A tryptophan, the only one in the target chain, stood out at the site chosen on this bacterial class D sortase. The binder was a helical miniprotein of 73 residues. Every structure and binding outcome here came from prediction, and nothing was measured.

Target sequence: MKENIVFEIPSLGIKVPVLEGTDAKALQVSAGHFEGTGSLGHGNYCIAGHNSTIYAEIFNELDQIQIGDEMYLFDTDEKRTKYTYVVTEYKTVKPSDTWVLNDFGDDRLTVISCTDDGEYRQVVVGMLK

Starting binder: MSEKTREVYEFLDEQGVYSEEVLEEFFEELDKRGIELSDESLEAIREQSEKLKGDSELAKNFLKNVVFFAQDL

A model of the two together, with the target as the first chain:
């Protein structure tokens, strides 16, 4: 169940693996799961990806997200388990706004990227369908 | 260090969720990197830390995530 998680936003053509952890190695090739934040279908599952860098540009098109778009998390080892989240919020926050990582008492997916200049964080929140 | 930051530091230290070493490392890292968390984020750290009482590894991961979000992303 571990290294086989895939994140997808069909409307933006995004489909990328999600590795556990957010160290630099993980983010060079994939999205990274903030360790300890939720689990598939439960709690606040937080993932990060680069928007634009010298490395990988996994979330370049994230600013084109629309409220109501669907996001998916798959565990490819458990083929029948697909978690669907419906986008309810897109916002730009400051790096100091770390409150987005908290447990909110619901089941949400929080997708996080930085802007090109590194001064802001793009945050997309989807609620489990 | 702001007054809100000092209040949260003292609360977390008294609360005992984190070892002294982990707590000092977290706030030293924020200071070293010039990170000033918003008042909302500091309060959120207090709230989330209380929920993580009894799970030291999860609590440590939460602080690491805060630093990563604020600086390393």

In the starting model, binder helix 3 lay against that tryptophan, W99, and its neighbours from S96 to D103. Binder helix 4 ran past target F34, E35 and G36, and the binder's tail reached the strands carrying target I112 and R121. Each round mutated the best design up to that point, called the working design.

## Round 1: F69H

F69H, in binder helix 4, was predicted to bind far more weakly. The phenylalanine had sat among target P95, D97, T98, V100, L101, I112 and R121, whereas the histidine variant could not be placed reliably. A smaller, polar ring probably suited this largely hydrophobic pocket poorly, and F69 stayed.

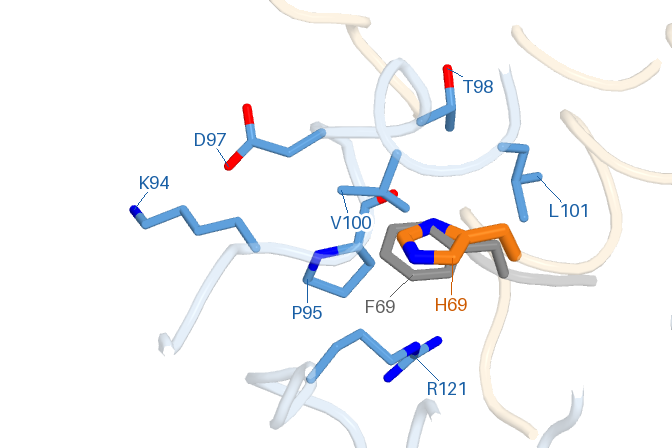
F69H, with the old side chain in gray, the new one in orange and target residues including P95, V100 and L101 in blue. The close-ups each come from a single predicted structure, whose polar contacts are dashed; only those that persist from model to model count as bonds in the text.

## Round 2: F69A

F69A also gave a large predicted loss and was dropped. No dependable binding geometry emerged. Alanine is nonpolar, but its methyl group could fill little of the space left by the ring, suggesting that the pocket needed bulk as well as hydrophobicity.

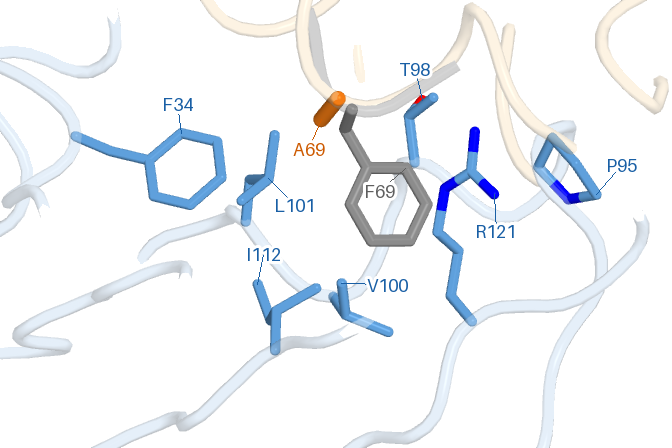
F69A laid onto the earlier design's pose, with target F34, V100, L101 and I112.

## Round 3: N65W

With N65W, a turn earlier in helix 4, the design was expected to be a much weaker binder. Asparagine had rested against target F34 and hydrogen-bonded to the backbone of E35. The variant's placement was too uncertain to interpret, though the indole may simply have been too big. N65 remained.

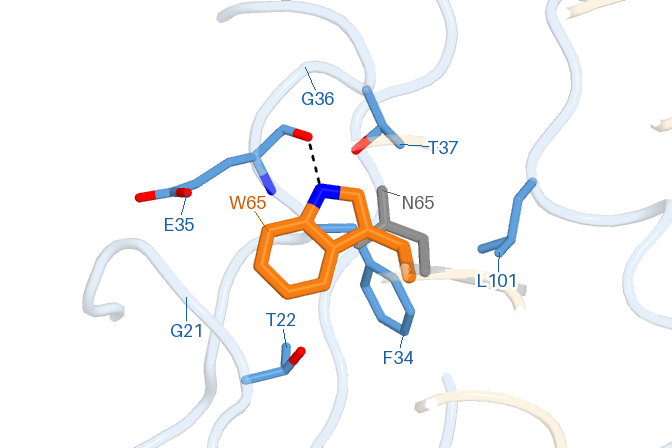
N65W beside target T22, F34, E35 and G36.

## Round 4: Q71G

Q71G, in the loop following helix 4, was predicted to bind more tightly and entered the working design. Both glutamine and glycine only grazed target R121, so the contacts did not explain the gain. Glycine's backbone freedom might have helped the tail settle.

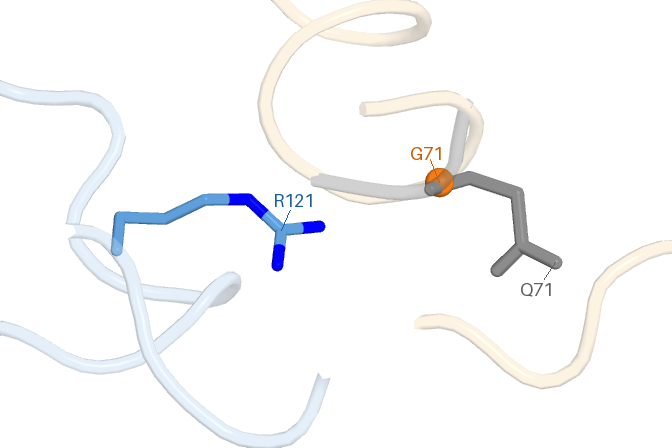
Q71G next to target R121.

## Round 5: N65A

N65A left predicted binding about the same and was not kept. Alanine still touched target F34 but gave up the hydrogen bond to E35, and binder A70 lost its backbone bond to target R121. New packing may have compensated: binder F62, F69 and L73 met target L101, F34 and C114, respectively.

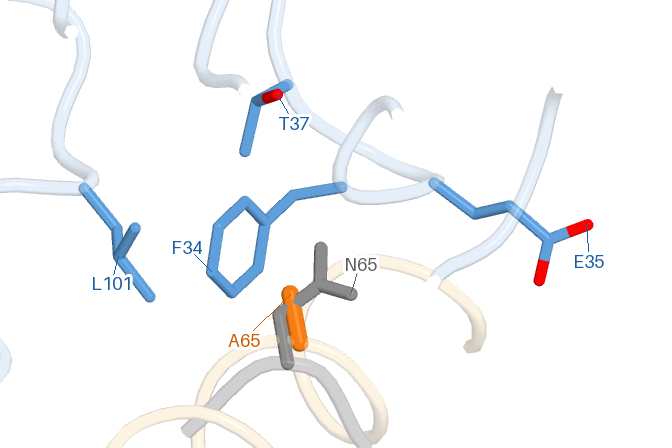
N65A with target F34, E35, T37 and L101.

## Round 6: N65Q

N65Q produced a predicted loss and was set aside. Glutamine lay against target F34 and E35 and hydrogen-bonded to T22 instead of the E35 backbone. Helix 3 gained some contacts, but binder K64 lost its salt bridge to target E35. Taken with tryptophan and alanine, this suggested that position 65 tolerated shrinking better than growing.

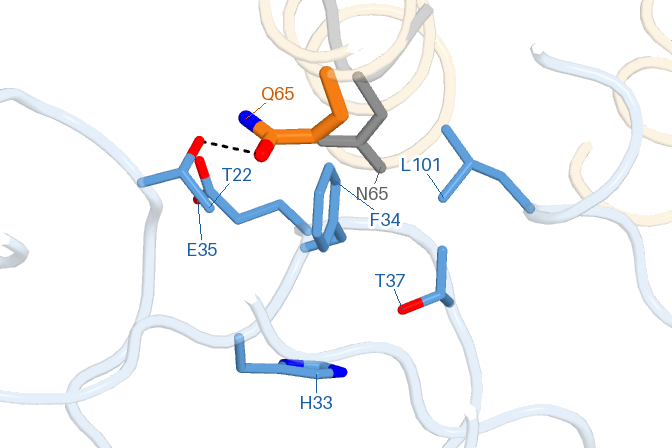
N65Q near target T22, F34 and E35.

## Round 7: L58R

L58R, in helix 4, was expected to make a stronger binder and was carried forward. Leucine had merely leaned on target G36. Arginine hydrogen-bonded to that residue's backbone and formed a salt bridge with target D103, so a long, positive side chain seemed to suit this polar, acidic patch. Elsewhere, binder Q48 gained a hydrogen bond to D103, while binder S38 lost one to the backbone of target S96.

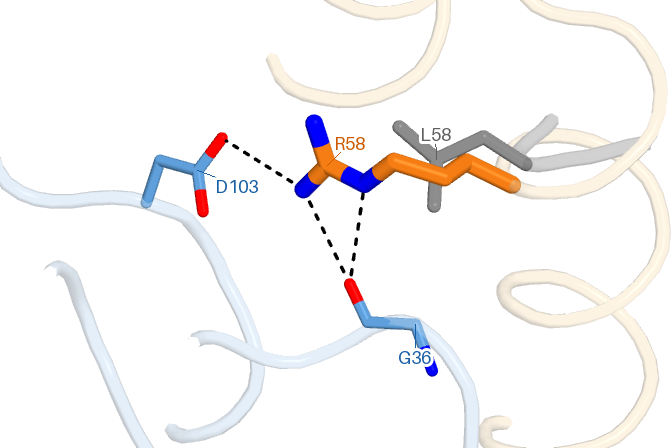
L58R with target G36 and D103.

## Round 8: F68K

F68K, in helix 4, made no clear difference to predicted binding, so the working design stood. The ring had covered target T22, L27, F34 and A48. Lysine kept contact with T22 and F34 and added a hydrogen bond to the T22 backbone, perhaps offsetting the lost packing. Binder L73 also reached target C114, while binder A70 lost its backbone bond to target R121.

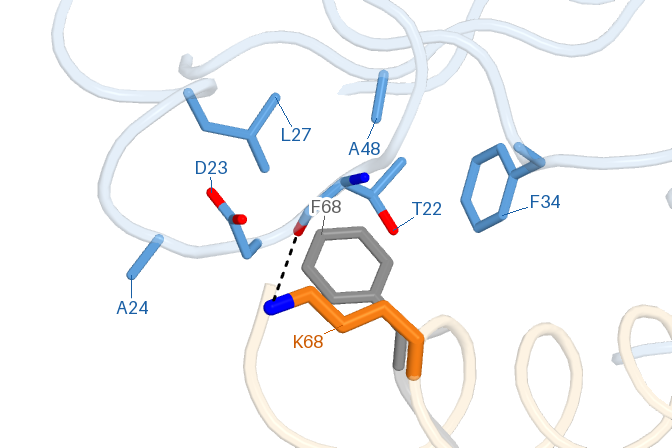
F68K among target T22, L27, F34 and A48.

## Round 9: F68Y

F68Y was predicted to bind about as well as the working design and was not adopted. Tyrosine retained the contacts with target T22, L27 and F34, though not A48, and its hydroxyl found no hydrogen-bond partner on the target. Position 68 appeared much more permissive than 69.

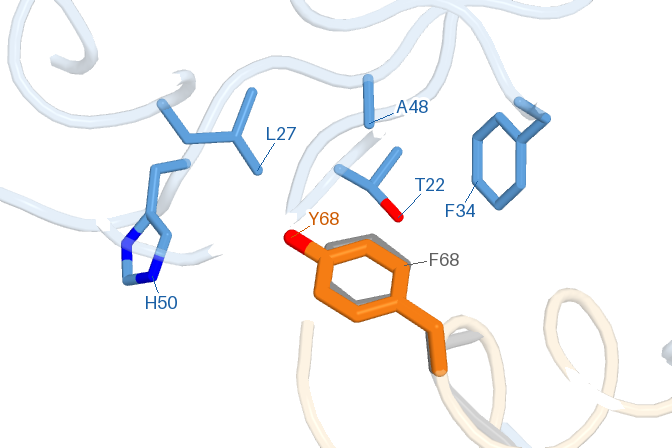
F68Y with target T22, L27, F34 and H50.

## Round 10: E40K/K51L/F68K

The combination E40K/K51L/F68K brought a predicted gain, and all three mutations joined the working design. In helix 3, binder E40 had touched target W99 while sitting near the similarly negative D97; lysine preserved the W99 contact without that repulsion. Binder L51 only brushed target D103, whose backbone K51 had hydrogen-bonded. Binder K68 again bonded to the backbone of target T22.

Binder S38 and S41 gained hydrogen bonds to target S96 and T98, respectively, and binder F69 met target F34, while binder A70 lost its bond to target R121. Relief of charge repulsion was a plausible contributor, but no single mutation could be credited: only F68K had been tried alone, and it had been neutral.

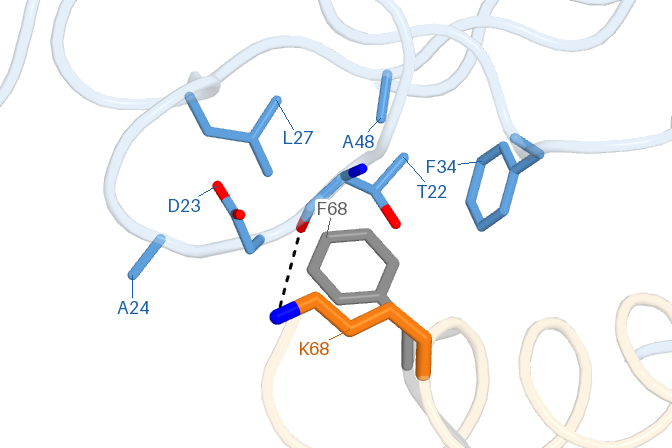
F68K, one of the three mutations, with target T22, L27 and F34.

## Round 11: K40R

Predicted binding was essentially unchanged by K40R, and lysine stayed. Arginine rested on target W99 as lysine had. Both are long and positive, and the guanidinium group apparently had nothing extra to offer there.

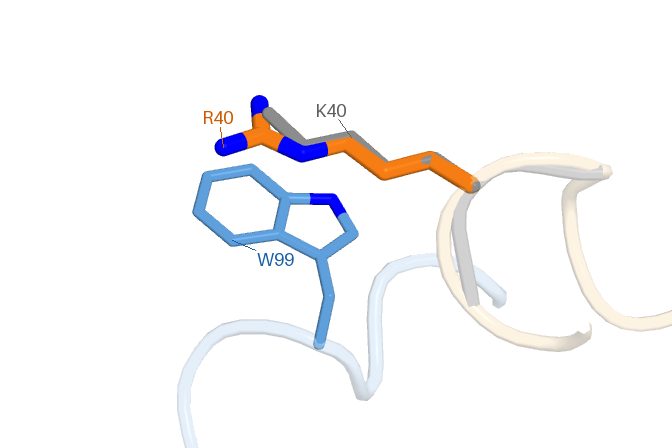
K40R beside target W99.

## Round 12: E47H

E47H, in helix 3, gave neither a predicted gain nor a loss and was left out. Either side chain made only marginal contact with target N102, so the position was probably too peripheral to matter much. A new contact between binder F62 and target L101 brought no evident benefit.

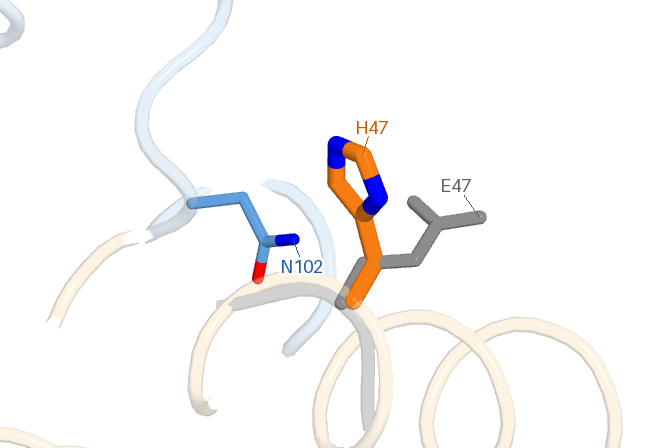
E47H near target N102.

## Round 13: A44M

With A44M, also in helix 3, the design was expected to bind about equally well, and alanine was retained. Methionine kept the contact with target W99 and the backbone hydrogen bond to N102, and added packing against target N102 and F104. The contacts did not reveal why this extra coverage failed to help.

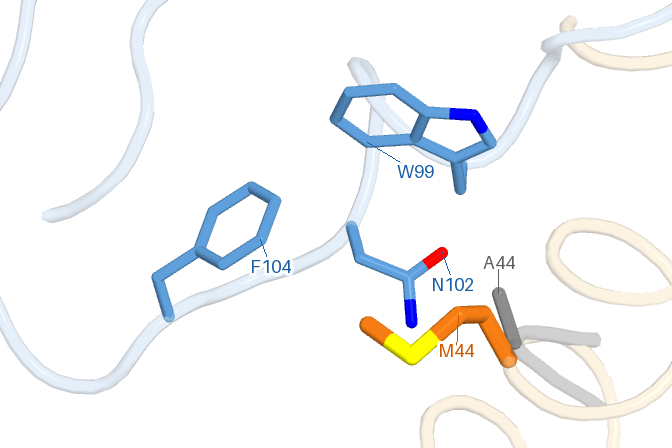
A44M with target W99, N102 and F104.

## Round 14: F69R

F69R caused a large predicted loss and was discarded. Of the phenylalanine's pocket contacts, arginine kept only target L101, turning instead to T37 and hydrogen-bonding to the backbones of E35 and G36. The binder shifted: its K68 gained a salt bridge to target E35, but its A44 and Q48 lost hydrogen bonds to target N102 and D103. The cost of burying a charge in a hydrophobic pocket was the likely cause.

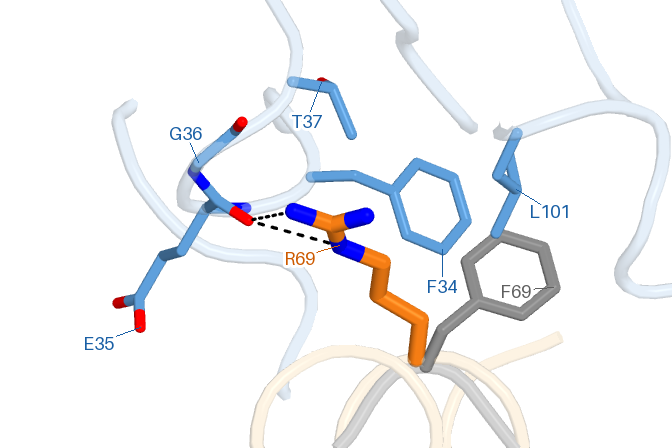
F69R with the old binder laid onto the new pose, showing target E35, G36, T37 and L101.

## Round 15: L73M

L73M, at the binder's C terminus, was predicted to be neutral and was not taken up. Methionine touched target F34, C114 and R121 as leucine had, and exchanged A48 for I112. Either medium-sized hydrophobic side chain seemed adequate for this surface.

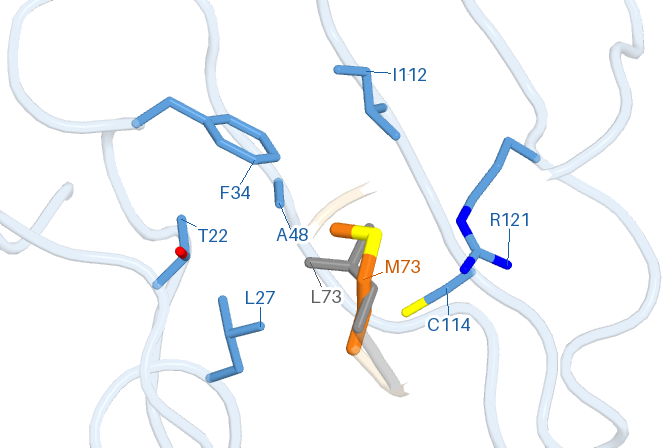
L73M among target F34, A48, I112, C114 and R121.

## Round 16: F62Y

F62Y, in helix 4, was predicted to bind more tightly and was kept. Phenylalanine had hardly reached target N102, whereas tyrosine both packed against it and hydrogen-bonded to it. The added hydroxyl probably bridged the gap to this polar residue while leaving the aromatic ring in place.

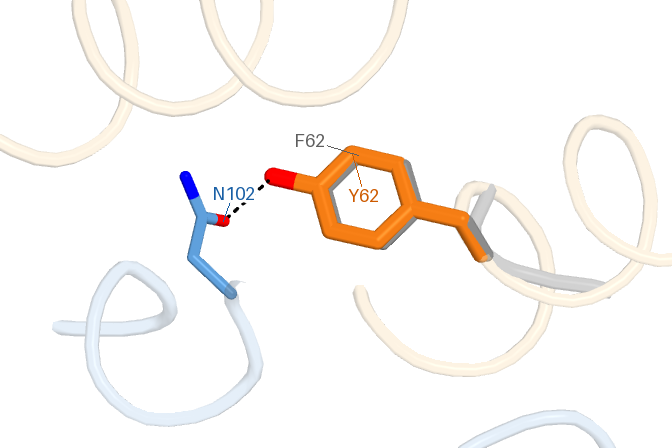
F62Y next to target N102.

## The resulting design

The best design overall was the one from round 16, carrying E40K/K51L/L58R/F62Y/F68K/Q71G. It was predicted to bind far more tightly than the starting binder, and its interface was modelled with confidence.

Final sequence: MSEKTREVYEFLDEQGVYSEEVLEEFFEELDKRGIELSDKSLEAIREQSELLKGDSERAKNYLKNVVKFAGDL

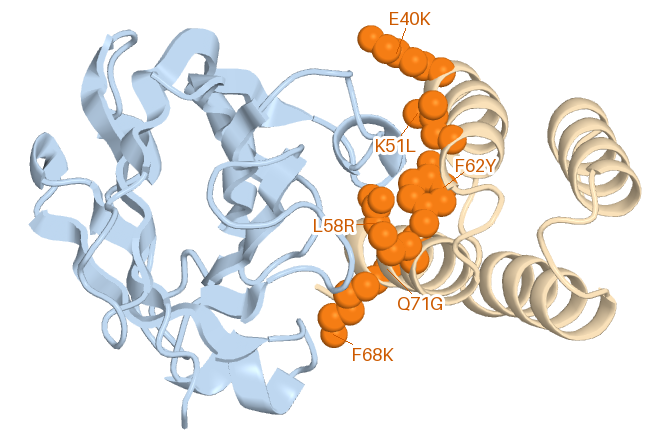
The whole final complex, with the target in pale blue, the binder in pale orange and the side chains that differ from the start as orange spheres.

## What the target wanted

Above all, the predictions favored phenylalanine at binder position 69, filling the pocket lined by target F34, P95, V100, L101 and I112. Along helix 3, binder S41, A44 and Q48 supplied hydrogen bonds to the target stretch from S96 to D103. Around that core, the predictions rewarded side chains that reached polar partners: arginine at 58 for target G36 and D103, and tyrosine at 62 for target N102. Glycine was favored at 71 for unclear reasons. A positive residue at 40, by target W99 and D97, was supported only as part of a combination.

Other binder positions allowed a choice: phenylalanine, tyrosine or lysine at 68, leucine or methionine at 73, alanine or methionine at 44, and asparagine or alanine at 65. The predictions argued against enlarging residue 65 and, most strongly, against a small, polar or charged side chain at 69, even one that found new hydrogen bonds.